User: What surface of the target does this minibinder cover? The target is a DUF2249 domain-containing protein from unclassified Gammaproteobacteria.

Target sequence: MRAKEITLDACDLEPPEPYELATAALKNLQPGEYVRLLIPRQPRILYPWLAEHSFMATTRRINDELFEIFIWAGHDTDTGSEINHMLK

Starting binder: GPEDLMTFFVYFVLYGDDDELKWAVETLRRLIRKYGMSLSELRELFLETVRKRKLSPEQVRRVVRVFEEGVEEISQ

In silico complex, binder last:
């Protein structure tokens, strides 16, 4: 995988801190980068924000208390293709 | 930023479940604590955030009610 991961571990954080962390990282996102957000519950209210700001996301549920959200810029189709391939 | 946090306040109130609604007030506390916002500045940011959205009258009443209750709770 050539895309660079920015790992955000929010498992010990409580809202709104995970959302603040994620949005800050995404506003600085560079071509070829993506965010991997680790969080203990599905961040349902994040998805409208992502859509508003033209980010794409794929969510993987690891277990009842751990979710992975992979987030990339919608126009960065190469990064998106790499993520989708990795998650097959 | 503070604009994004206030957006999440609105989203918690409108789209969150009962567990997530409790995080709405924590979002207001975060805005005050981290960004040093006065209650006056918080209200201005709230009104601007609501104005940018196409909310029904019922949705506006709900977010205003929760905001005012949250400010009251913070002010005690």
């Amino acid at each position: 995988m050539r895309a660079k991961e920015i790992t955000l571990d929010a498992c010990d954080l409580e809202p709104p801190e995970p959302y603040e962390l994620a949005t800050a990282a995404l506003k600085n996102l560079q071509p070829g980068e993506y965010v991997r957000l680790l969080i203990p519950r599905q961040p349902r209210i994040l998805y409208p924000w992502l859509a508003e700001h033209s980010f794409m996301a794929t969510t993987r549920r690891i277990n009842d208390e751990l979710f992975e959200i992979f987030i990339w810029a919608g126009h960065d189709t190469d990064t998106g293709s790499e993520i989708n391939h990795m998650l097959k | 930023g503070p604009e994004d946090l206030m957006t999440f306040f609105v989203y918690f109130v409108l789209y969150g479940d009962d567990d997530e609604l409790k995080w709405a007030v924590e979002t207001l506390r975060r805005l005050i604590r981290k960004y040093g916002m006065s209650l006056s500045e918080l209200r201005e940011l709230f009104l601007e955030t609501v104005r940018k959205r196409k909310l029904s009258p019922e949705q506006v009443r709900r977010v205003v009610r929760v905001f005012e209750e949250g400010v009251e709770e913070i002010s005690q």

Reply: It covers two target helices and a neighboring loop. The target's Pro16, Tyr19, Ile45, Leu46 and Trp49 form a largely nonpolar patch, bordered by charged residues such as Glu20, Arg44 and Glu52. All structures and binding outcomes here are computed, not measured.

User: Does Y11K hurt binding?

Reply: Yes, it is predicted to hurt. In the binder's first helix, Tyr11 lies against target Ile45, Pro48 and Trp49 and hydrogen-bonds to Glu52. Lysine keeps Ile45 and forms a salt bridge with Glu52, which apparently cannot make up for the ring's broad packing.

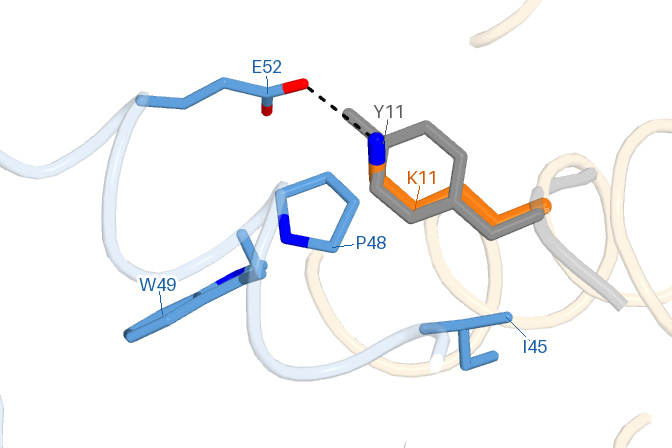
Y11K beside target Ile45, Pro48, Trp49 and Glu52, with the old side chain gray, the new one orange and target residues blue. Each close-up shows one of several predicted models, with close polar atoms joined by dashes; the discussion ignores those that don't recur across predictions.

User: Does L5R make it a weaker binder?

Reply: Yes, far weaker in the predictions. Leu5, also in the first helix, touches target Pro16 and Glu20. Arginine pairs with that glutamate but leaves the proline, as does binder Thr27. Nonpolar fit seems to matter more here than an added charge pair.

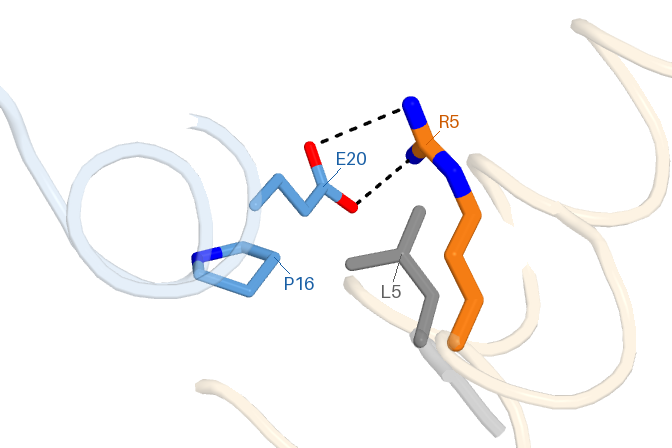
L5R with target Pro16 and Glu20.

User: Would E26R be a step backward?

Reply: No, a predicted step forward, and this variant becomes the incumbent, the design that subsequent substitutions build on and are compared with. Glu26, in the binder's second helix, only grazes target Pro15 and Pro16. Arginine forms a salt bridge with target Glu14, hydrogen-bonds to the Pro15 backbone and rests against Pro16. Its length and positive charge plausibly suit this acidic edge.

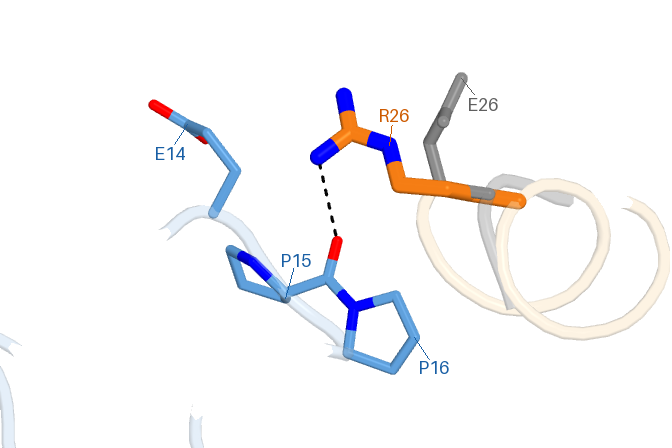
E26R with target Glu14, Pro15 and Pro16.

User: Would D19E be a gain or a loss?

Reply: A computed gain, so it joins the incumbent. At this second-helix position, both aspartate and the longer glutamate merely brush target Arg41, so the contacts do not explain the improvement.

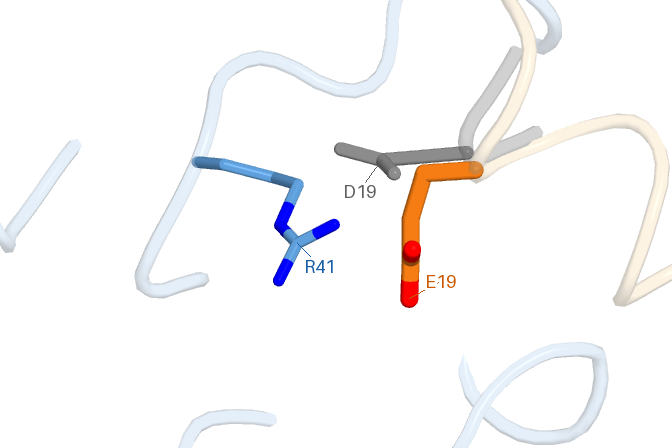
D19E with target Arg41.

User: Would R30Y+I74V disrupt binding?

Reply: No, modelled binding improves, and both substitutions carry forward. In the second helix, Tyr30 keeps Arg30's packing against target Pro16 and Glu20, giving up the Glu17 contact and the salt bridge to Glu20. The binder's Gly1 backbone gains a hydrogen bond to target Glu20, and the binder's own Glu20 pairs with target Arg41. Position 74, in the fourth helix, has no lasting target contact either way. Neither substitution can be credited alone.

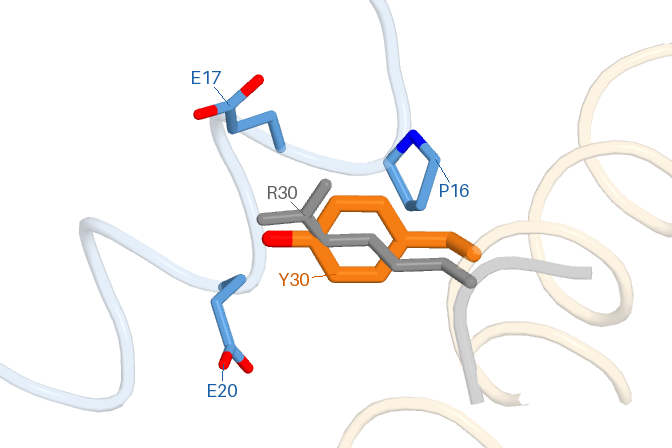
R30Y with target Pro16, Glu17 and Glu20.

User: Does E20Q make the binder stick better?

Reply: No, predicted binding stays roughly where it is, and the incumbent stands. Binder Glu20, in the second helix, forms salt bridges with target Arg41 and Arg44 and touches Ile45. Neutral glutamine only skims Ile45, suggesting those bridges are dispensable.

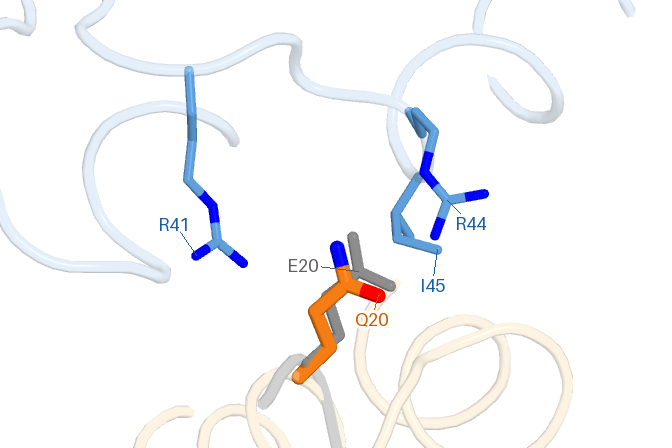
E20Q with target Arg41, Arg44 and Ile45.

User: Does K34S hurt binding?

Reply: No, computed binding is essentially unchanged, and Lys34 stays. Neither the incumbent's lysine nor serine holds a target contact from this second-helix position, which may explain the tolerance, although binder Glu20 and Trp23 lose touch with target Arg41.

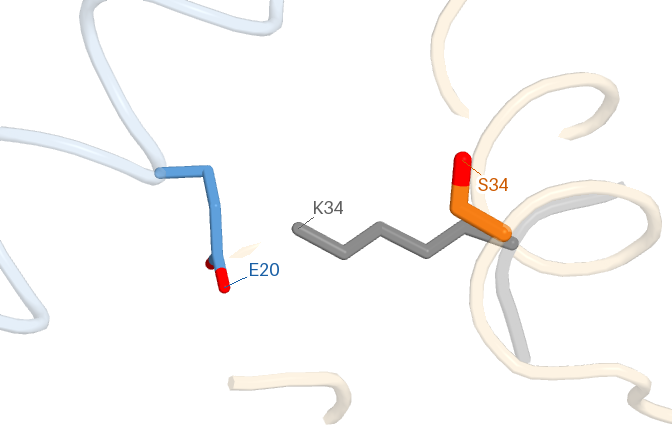
K34S with target Glu20.

User: Is the E19Y variant a weaker binder?

Reply: Yes, it is expected to be weaker. Tyrosine settles against target Arg41, which Glu19 hardly reaches, but binder Trp23 loses both Arg41 and target Tyr19. The bulky ring may gain its contact at its neighbor's expense.

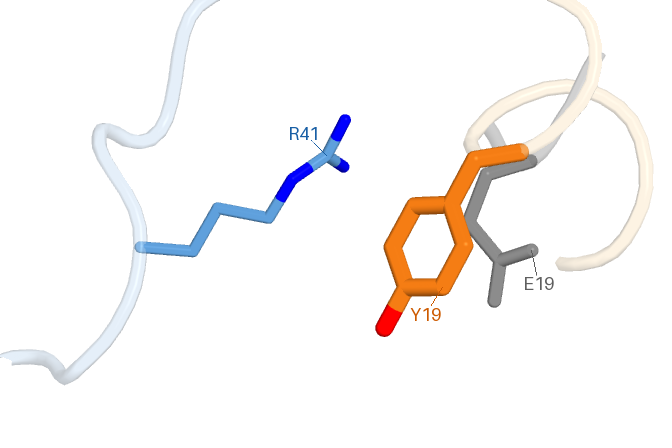
E19Y with target Arg41.

User: Would Y30L+R53Q be a step backward?

Reply: No, the prediction is more like standing still, and neither is kept. Leu30 trades the tyrosine's contacts with target Pro16 and Glu20 for Glu17, while Gln53, in a binder loop, gives up the salt bridge to target Glu52. New contacts may compensate, including binder Arg33 with target Glu17 and binder Phe12 with target Pro16.

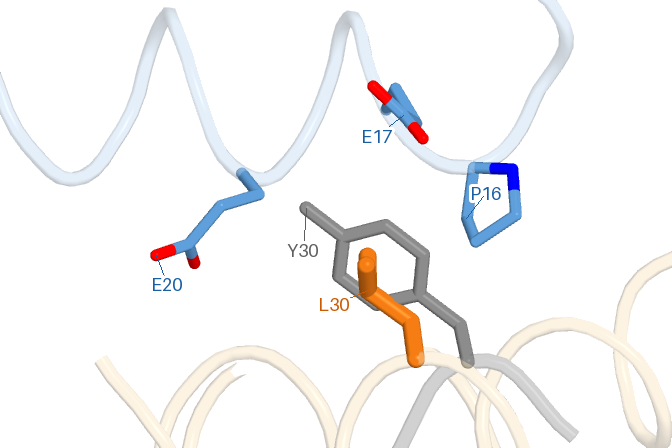
Y30L with target Pro16, Glu17 and Glu20.

User: Is F8M+E20D a gain or a loss?

Reply: A predicted loss. From the first helix, Phe8 nestles among target Tyr19, Thr23, Ile45, Leu46 and Trp49, whereas methionine misses Thr23 and Leu46. The shorter Asp20 loses the glutamate's hold on target Arg41, Arg44 and Ile45. Either substitution, or both, could be responsible.

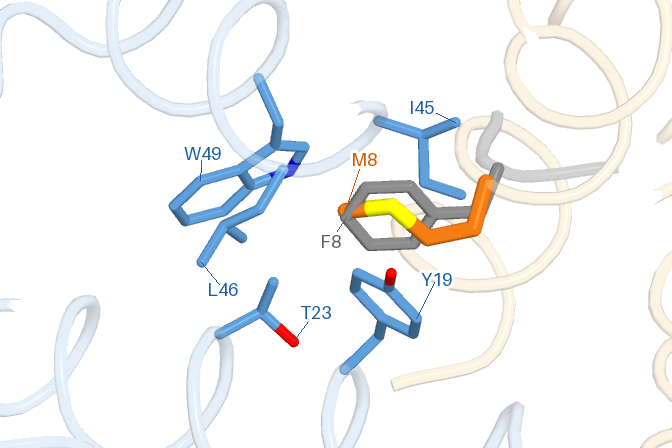
F8M with target Tyr19, Thr23, Ile45, Leu46 and Trp49.

User: Would E20I disrupt binding?

Reply: Yes, modelled binding worsens. Isoleucine loses the contacts with target Arg41, Arg44 and Ile45, but glutamine is tolerated without the salt bridges, so charge alone is an unlikely cause. The branched, nonpolar side chain may unsettle other packing: binder Trp23 leaves target Tyr19 and Arg41, and binder Leu5 leaves target Pro16.

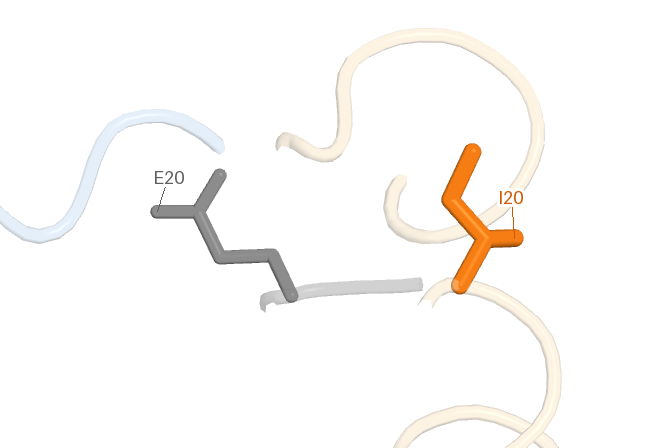
E20I, with the old binder laid onto the new pose and no target residue close enough to draw.

User: Does F12Y make the binder stick better?

Reply: No, predicted binding is far worse. Either ring reaches target Tyr19 and Ile45 from the first helix, but with tyrosine, binder Glu20 loses Ile45 and binder Trp23 loses Tyr19. The added hydroxyl may be costly to bury, though the contacts scarcely explain so large a drop.

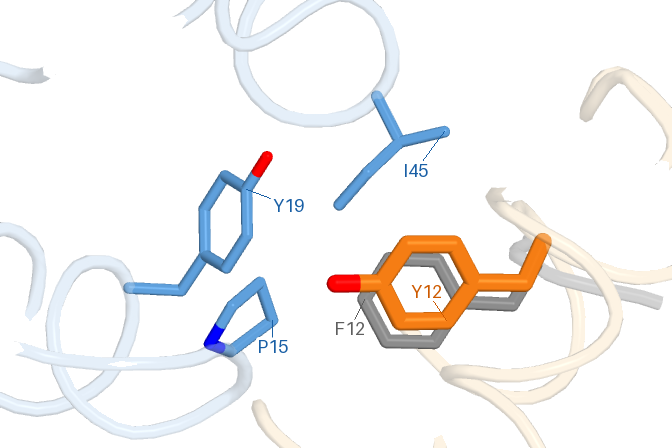
F12Y with target Pro15, Tyr19 and Ile45.

User: Does T27I hurt binding?

Reply: Yes, according to the predictions. Both side chains meet target Pro16 from the second helix, but with isoleucine, binder Leu5 loses that proline and binder Trp23 loses target Tyr19. The extra bulk perhaps shifts the fit.

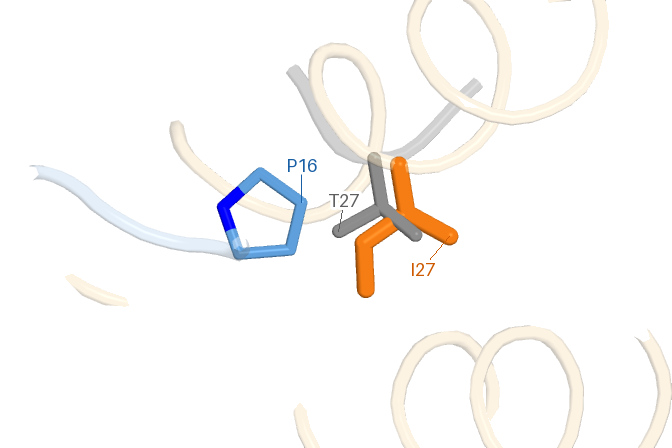
T27I with target Pro16.

User: Does L5F make it a weaker binder?

Reply: Yes, it is computed to be much weaker. Phenylalanine retains leucine's contacts with target Pro16 and Glu20. However, binder Gly1 loses its hydrogen bond, and binder Tyr11 and Glu20 part from target Trp49 and Ile45, respectively. The ring may prop the surfaces apart.

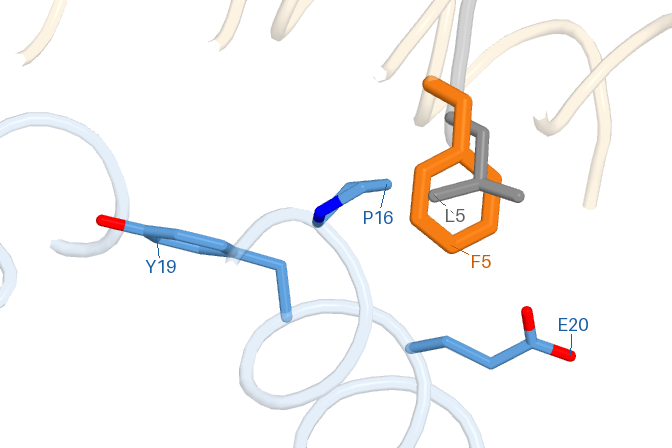
L5F with target Pro16, Tyr19 and Glu20.

User: Would L5W be a step backward?

Reply: Yes, predicted binding worsens sharply. Tryptophan also keeps target Pro16 and Glu20, with the same losses elsewhere as phenylalanine. Taken with arginine, this suggests little room for anything larger than leucine.

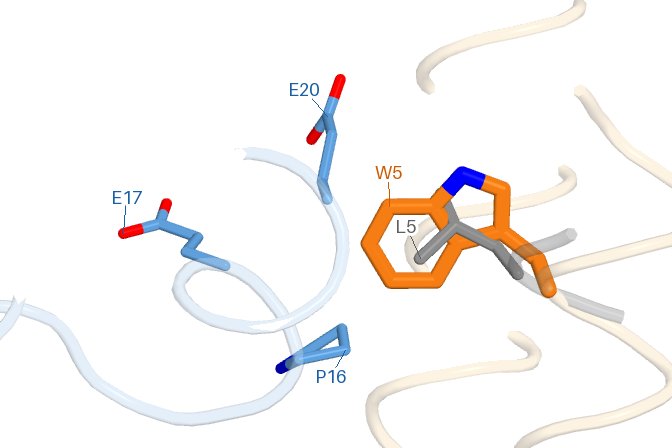
L5W with target Pro16, Glu17 and Glu20.

User: Would Y11L+R26E be a gain or a loss?

Reply: Neither one, as modelled, so the incumbent stays. Leu11 keeps target Ile45 but loses Pro48, Trp49 and Glu52, and Glu26 surrenders the bonds to target Glu14 and Pro15. Given arginine's earlier benefit, the contacts do not explain this tie, and the two effects cannot be separated.

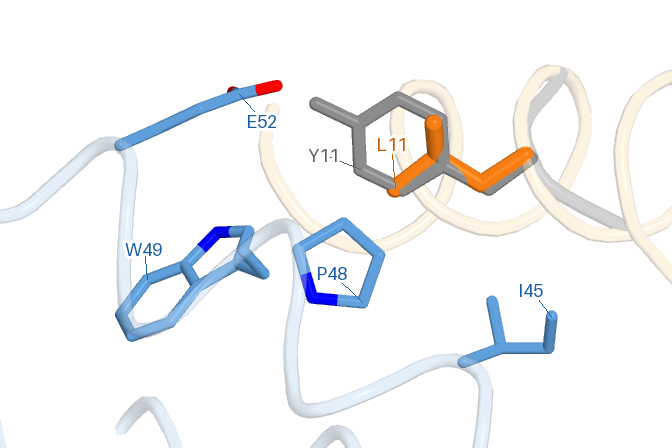
Y11L with target Ile45, Pro48, Trp49 and Glu52.

User: Which design is best overall?

Reply: The variant carrying D19E+E26R+R30Y+I74V, which is predicted to bind far better than the start.

Final sequence: GPEDLMTFFVYFVLYGDDEELKWAVRTLRYLIRKYGMSLSELRELFLETVRKRKLSPEQVRRVVRVFEEGVEEVSQ

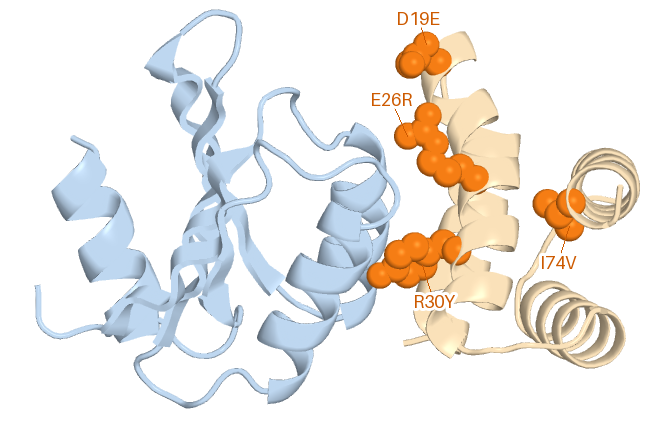
The final complex, with the target pale blue, the binder pale orange and side chains that differ from the start as orange spheres.

User: What does this target want from a binder?

Reply: The predictions favor closely fitted side chains over the nonpolar patch: leucine at binder position 5, phenylalanine at 12 and the small threonine at 27. Binder Phe8, Tyr11 and Trp23 supply aromatic packing, though no variant shows that those rings are indispensable.

Around the rim, they favor arginine at 26, facing target Glu14, and glutamate at 19, while Tyr30 has support only together with Val74. Binder position 20 accepts glutamate or glutamine, both fairly long and polar.

They disfavor larger residues at 5, lysine at 11, tyrosine at 12 or 19, and isoleucine at 20 or 27. In these models, a new salt bridge is a poor trade for packing on the central patch.